# Side-chain replacements in a minibinder against a protein tyrosine phosphatase

The target was a protein tyrosine phosphatase from Eubacteriales.

Target sequence: MMRVVFVCTGNTCRSPMAEAIFRFYAKENGVKADVSSYGLFINPDECETRGQALIAVRKLNIPIRKKKSKVITEDVVKNADYVVTMTKKQKDALPYDNVFTFSELVGGGDIPDPYGLDQNAYDVTAFRLKLASQNLLNIISEKR

Starting binder sequence: DEEVEEALKQFMLELEMEDLGIPGAEEGSPEYEELLERVRKAIKSGQYAILAARKTRELREQQ

Modelled complex:
């Protein structure tokens, strides 16, 4: 069983969306995967999945549930097959061989935080994460 | 210690600014001060990755 962990800064927008989207496409393609998401640091006033992120993912007809934000630990990183960050700076905080940015794996550049922007920004981010997740699934499930 | 904590604050602040597409936001600006307050709260609550703190110290020691 493949273990894929998504990481962003606060675990309220990008990584919960990536988690839900990637899990959905893994299931759709019959790929057995253990999918989770974490943050580098959690703001105690904003420690759960944002409503705008939930709305954006649900517009793609992908199920997602509000979850409490969790801080990434060394055990999680070491037990994962892939740890995928949204940006290079996030990757730099996790100096392990199995940590990659989304862009390193699928191209397209860093994925900026939609925080403080309107619903359209979240919808665009979710769509970008959908395309990135589909490509990621193909890459990591290929035999090489 | 205070030097490590300050380095961690700076790293976390830079991480947030880059996430939002405003790297190098000016100290004192509304954007900067809001991010600084979020970082202070995360540090006070202990809700940050120990891995990030270790990395921040390593980078400072190399310089």
């Amino acid at each position: 069983m493949m273990r894929v962990v998504f990481v962003c800064t606060g675990n309220t927008c990008r990584s919960p969306m990536a988690e839900a989207i990637f899990r959905f496409y893994a299931k759709e393609n019959g790929v057995k995967a253990d999918v989770s998401s974490y943050g580098l640091f959690i703001n105690p006033d904003e420690c759960e999945t944002r409503g705008q992120a939930l709305i954006a993912v649900r517009k793609l007809n992908i199920p997602i549930r509000k979850k409490k934000s969790k801080v990434i630990t060394e055990d999680v990183v070491k037990n994962a097959d892939y740890v995928v960050t949204m940006t290079k700076k996030q990757k730099d905080a996790l100096p392990y061989d199995n940590v990659f940015t989304f862009s390193e794996l699928v191209g397209g550049g860093d994925i900026p935080d939609p925080y403080g922007l309107d619903q359209n920004a979240y919808d665009v981010t979710a769509f970008r994460l959908k395309l990135a997740s589909q490509n990621l699934l193909n890459i990591i499930s290929e035999k090489r | 210690d205070e030097e490590v904590e300050e380095a961690l604050k700076q790293f976390m602040l830079e991480l947030e600014m880059e996430d939002l597409g405003i790297p190098g936001a000016e100290e004192g600006s509304p954007e900067y001060e809001e991010l600084l307050e979020r970082v202070r709260k995360a540090i006070k609550s202990g809700q940050y990755a120990i891995l990030a703190a270790r990395k921040t110290r390593e980078l400072r020691e190399q310089q």

All structures and effects on binding are computed predictions, and none has been tested experimentally.

## D19A

Binder Asp19, in helix 1, formed a salt bridge with target Arg14 and hydrogen bonds with Thr9, Gln90 and, backbone to backbone, Asp113. Its replacement by alanine was predicted to diminish binding, so the starting design remained the running best. The variant could not be placed reliably, suggesting that the carboxylate anchored the helix.

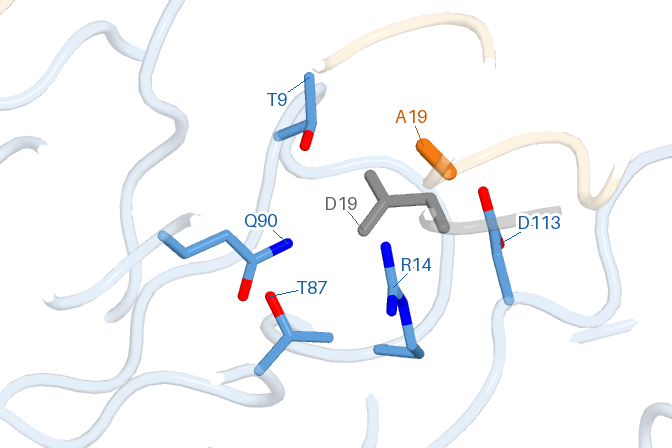
D19A, with the old side chain in gray, the new one in orange, and target Thr9, Arg14, Thr87, Gln90 and Asp113 in blue. Only one of the repeated predictions is pictured each time, with dashes for its possible hydrogen bonds; a bond that most other predictions lack is treated as absent in the text.

## E16L and I50Y

Binder Glu16, in helix 1, lay against target Phe41 and near the like-charged Asp113, while binder Ile50, in helix 3, had no stable contact. The modelled interface improved, and both replacements were kept. Leu16 still met Phe41, Tyr50 found no consistent partner, and binder Lys55 reached target Pro95. Leucine plausibly suited the aromatic ring and relieved repulsion, but neither replacement was tested alone.

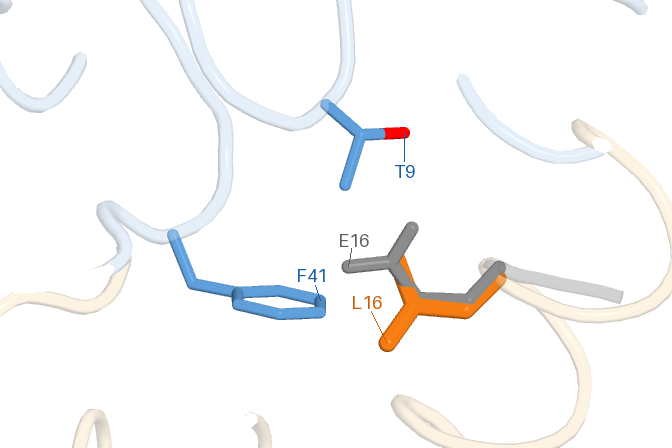
E16L beside target Thr9 and Phe41.

## L15I

In the running best, Leu15 of helix 1 touched target Thr9, Lys89 and Gln90. Isoleucine was expected to help and was carried forward. It exchanged Gln90 for target Leu40 and Phe41, so its branching probably fitted this hydrophobic patch better. Binder Glu18 also gained hydrogen bonds to target Thr87 and the Lys89 backbone.

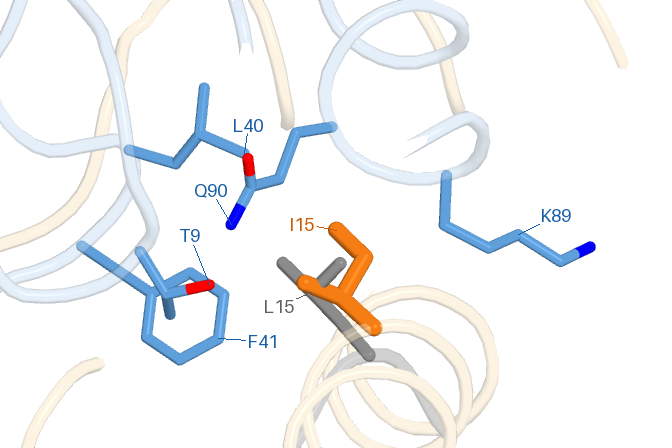
L15I among target Thr9, Leu40, Phe41, Lys89 and Gln90.

## E18Y

Besides making those hydrogen bonds, binder Glu18 in helix 1 sat near the target's acidic Asp110. Tyrosine left predicted binding about the same and was not adopted. It only rested against Lys89, so relief of charge repulsion may have offset the lost bonds.

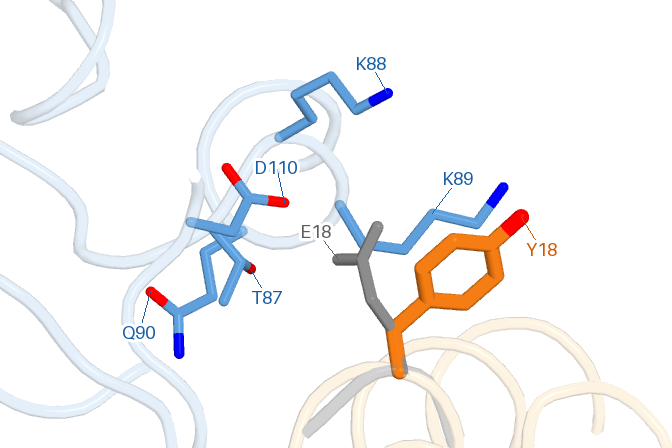
E18Y near target Thr87, Lys89 and Asp110.

## E18D and K41F

This step changed binder Glu18, the partner of target Thr87 and Lys89, and binder Lys41 in helix 2, which touched target Pro44 and formed a salt bridge with Asp45. The modelled interface deteriorated, and the pair was dropped. Asp18 lost the hydrogen bonds but stayed near target Asp110, while the new phenylalanine touched Pro44 and Asp45 without pairing charges. Either loss could have been responsible.

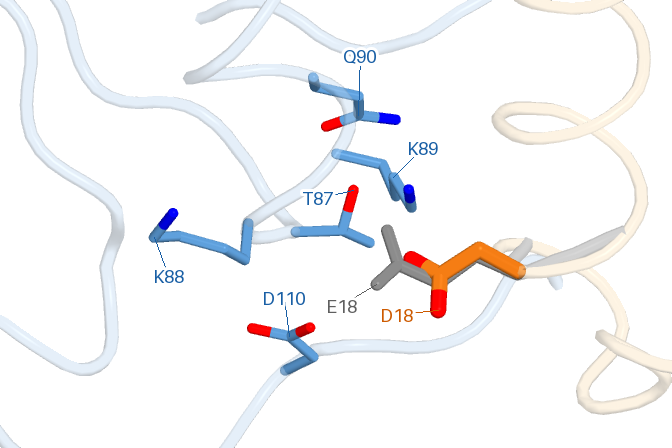
E18D near target Thr87, Lys89 and Asp110.

## G46P

Gly46, in the binder loop between helices 2 and 3, made no persistent target contact. With proline, the design was far less likely to bind, by the model, and was discarded. No dependable binding arrangement emerged. Proline restricts the backbone and may have distorted the loop where binder Gln47 hydrogen-bonded to target Ile42.

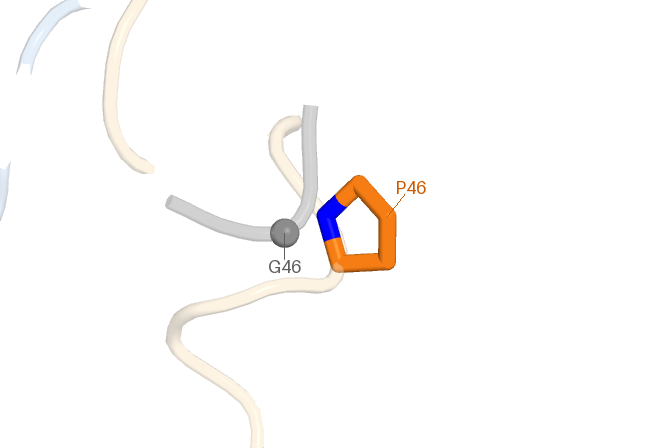
G46P, with no target residue close enough to be drawn.

## R38T

Arg38, in helix 2 of the running best, leaned on target Asn43. Threonine made little difference to the modelled interface, and arginine stayed. The smaller residue also reached Asn43, suggesting that this contact needed neither length nor positive charge.

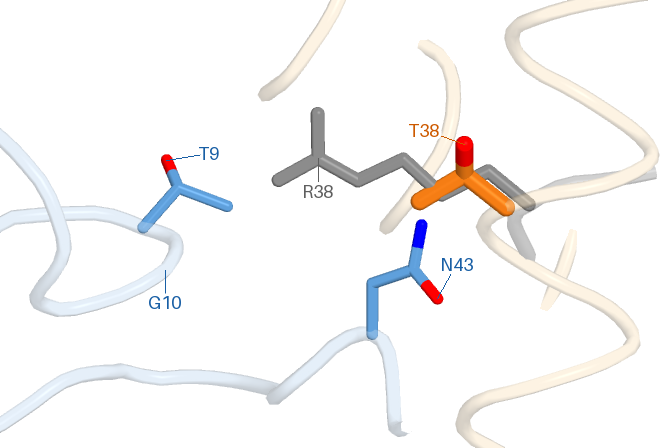
R38T with target Thr9, Gly10 and Asn43.

## Y48N

The binder's loop residue Tyr48 lay against target Phe41. Asparagine was predicted to diminish binding sharply and was rejected. The model gave no trustworthy placement for this variant. A small polar side chain probably could not replace the ring in covering Phe41 or supporting the loop.

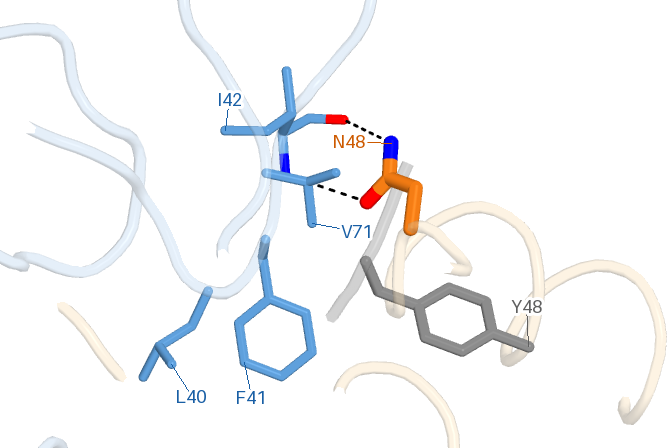
Y48N with target Leu40, Phe41, Ile42 and Val71.

## Y50R

Binder Tyr50, in helix 3, had no regular partner on the target. Arginine was expected neither to help nor to hurt, and the running best stood. It likewise made no lasting contact, which may explain the tolerance.

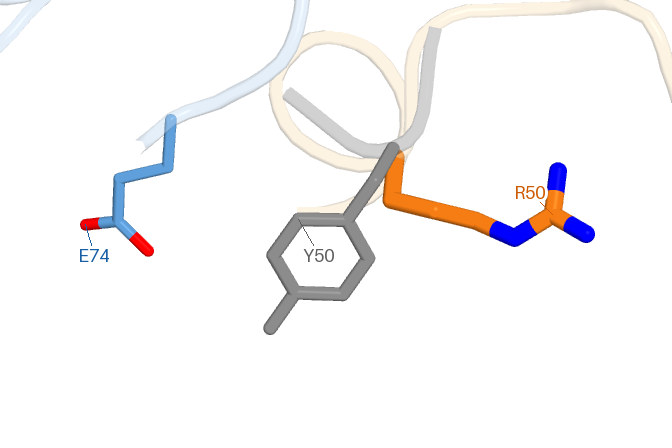
Y50R near target Glu74.

## K41L

Binder Lys41, which met target Pro44 and paired with Asp45, was next replaced alone. Leucine was expected to hurt and was not retained. It preserved the Pro44 contact but lost the salt bridge, and binder Arg38 left target Asn43. Together with the phenylalanine variant, this suggested that hydrophobic contact could not substitute for the charge.

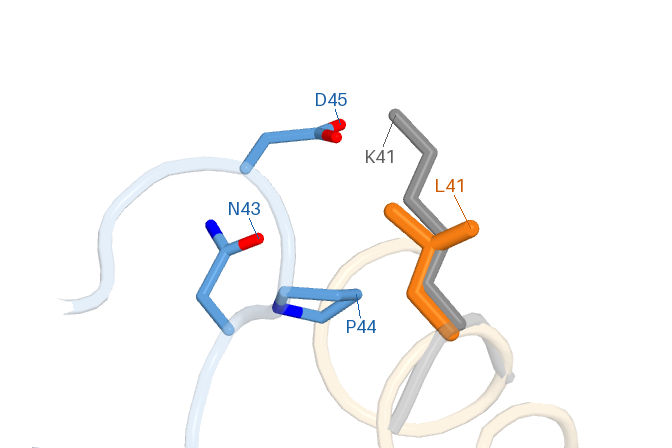
K41L beside target Asn43, Pro44 and Asp45.

## E18K and R38K

Lysines replaced binder Glu18, which bonded to target Thr87 and Lys89, and binder Arg38, which touched target Asn43. By the model, the variant was much less likely to bind, and it was set aside. Its position on the target was uncertain, leaving no contacts to interpret. Repulsion between binder Lys18 and target Lys88 and Lys89 was possible, although the replacements were not separated.

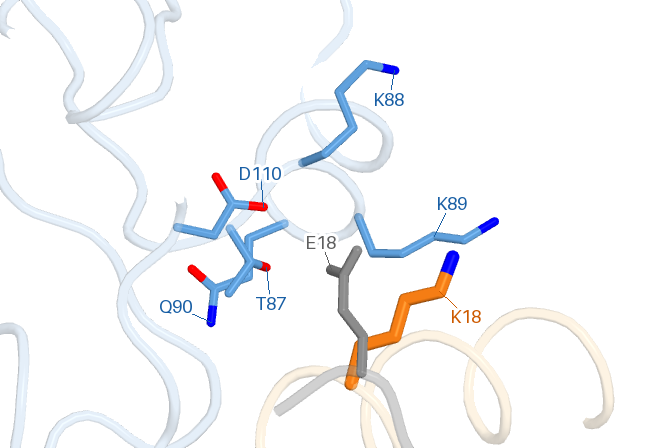
E18K laid onto the earlier design's pose, near target Thr87, Lys88, Lys89 and Asp110.

## I15L and Q47S

Binder Ile15 contacted target Thr9, Leu40, Phe41 and Lys89, while Gln47 in the binder loop shared a backbone hydrogen bond with target Ile42. The pair was predicted to diminish binding and was not kept. Ser47 maintained that bond, but Leu15 lost Phe41, and binder Glu18 lost its hydrogen bonds. Because this reversed the gains of L15I, leucine was the likelier cause.

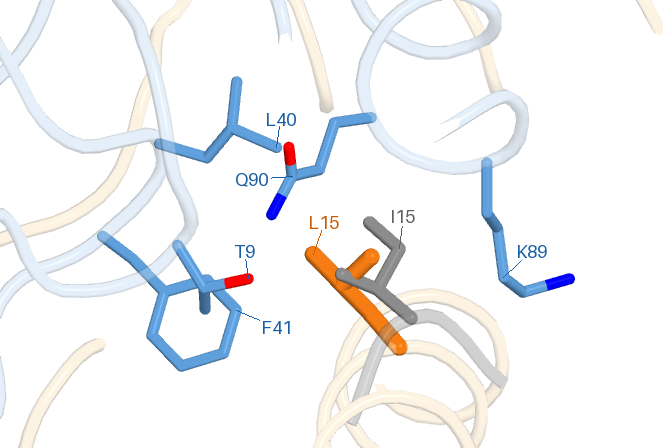
I15L among target Thr9, Leu40, Phe41, Lys89 and Gln90.

## R38A

This step shortened binder Arg38, still resting on target Asn43, to alanine. The modelled interface deteriorated, leaving the running best unchanged. Alanine only grazed Asn43 and, unlike threonine, may have been too small to fill the space.

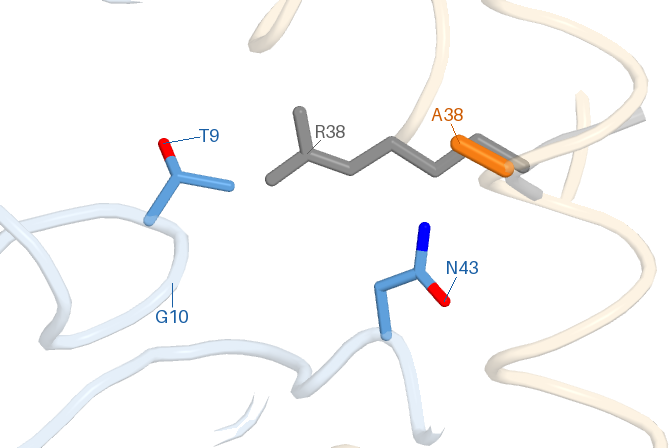
R38A with target Thr9, Gly10 and Asn43.

## F11E

Binder Phe11, in helix 1, sat against target Asp92 and Ala93. Glutamate was predicted to boost binding and entered the running best. It merely brushed Ala93, while binder Arg38, Leu51 and Arg54 lost their respective contacts with target Asn43, Tyr96 and Glu74. The contacts did not explain the gain, though longer-range attraction to target Lys89 was conceivable.

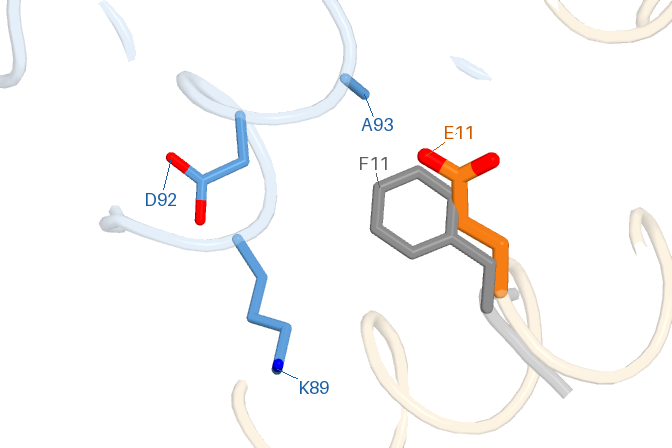
F11E near target Lys89, Asp92 and Ala93.

## L20A and A52L

Binder Leu20, in helix 1, only skimmed target Asp113 and Tyr115, and binder Ala52, in helix 3, had no stable contact. The modelled interface improved greatly, and both replacements were carried forward. Neither new residue engaged the target consistently, but binder Arg38 now lay against Tyr115. The helices may have repacked, an effect that could not be assigned to either replacement alone.

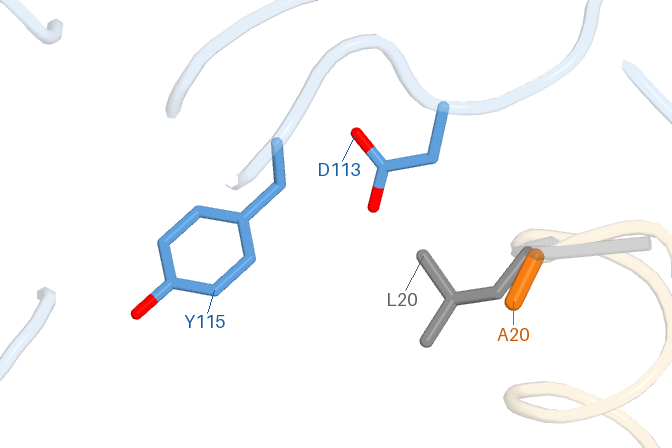
L20A beside target Asp113 and Tyr115.

## E18T and Y48R

Binder Glu18 still bonded to target Thr87 and Lys89, whereas binder Tyr48 now made only glancing contact with target Leu40, Phe41 and Val71. These replacements were expected to hurt severely and were discarded. Thr18 only touched Lys89, Arg48 had no firm contact, and the backbone bond from binder Gln47 to target Ile42 disappeared. A disturbed loop would be consistent with Y48N, although threonine may have contributed.

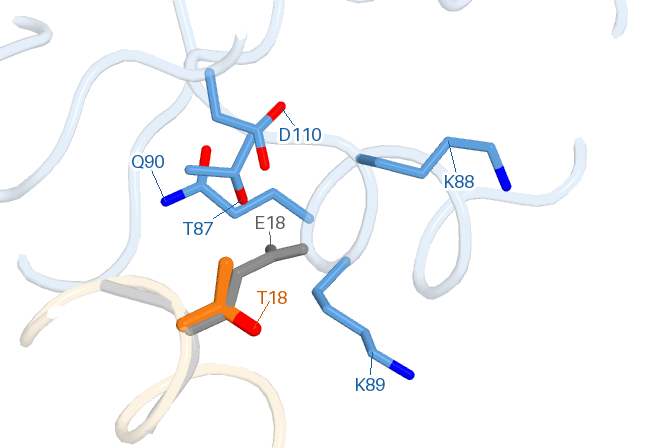
E18T near target Thr87, Lys89 and Asp110.

## Final design and target preferences

The best design carried F11E, L15I, E16L, L20A, I50Y and A52L and was, by the model, far more likely to bind than the start.

Final sequence: DEEVEEALKQEMLEILMEDAGIPGAEEGSPEYEELLERVRKAIKSGQYAYLLARKTRELREQQ

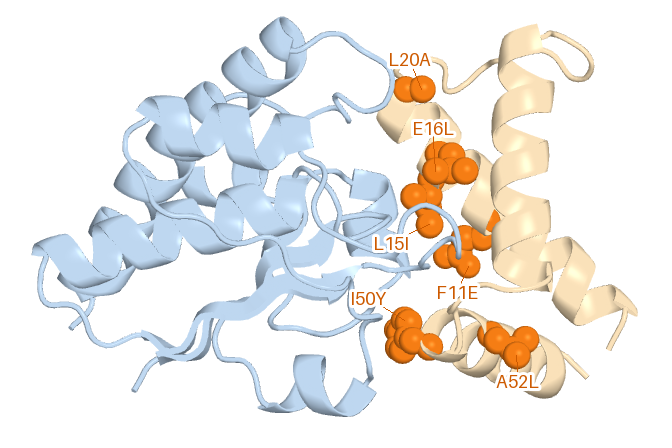
The final complex, with the target pale blue, the binder pale orange and side chains that differ from the start as orange spheres.

The predictions favored hydrophobic cover for target Phe41, supplied by binder Met12, Ile15, Leu16, Ala42 and Leu51, with isoleucine preferred to leucine at position 15. Around this patch they favored complementary charges, notably binder Asp19 against target Arg14 and binder Lys41 against target Asp45. Binder Glu14 and Glu18 engaged target Lys89, although tyrosine was tolerated at 18. In the final model, binder Tyr50 also lay against target Ile72, Glu74, Leu94 and Tyr96, contacts that no step had tested.

The binder loop fared best with glycine at 46 and tyrosine at 48, flanking the backbone bond to target Ile42. Elsewhere in the binder, the predictions favored glutamate at 11, Ala20 together with Leu52, and arginine or threonine over alanine at 38. They argued against removing the charge at 19 or 41, placing proline at 46, or exchanging the ring at 48 for a nonaromatic polar side chain.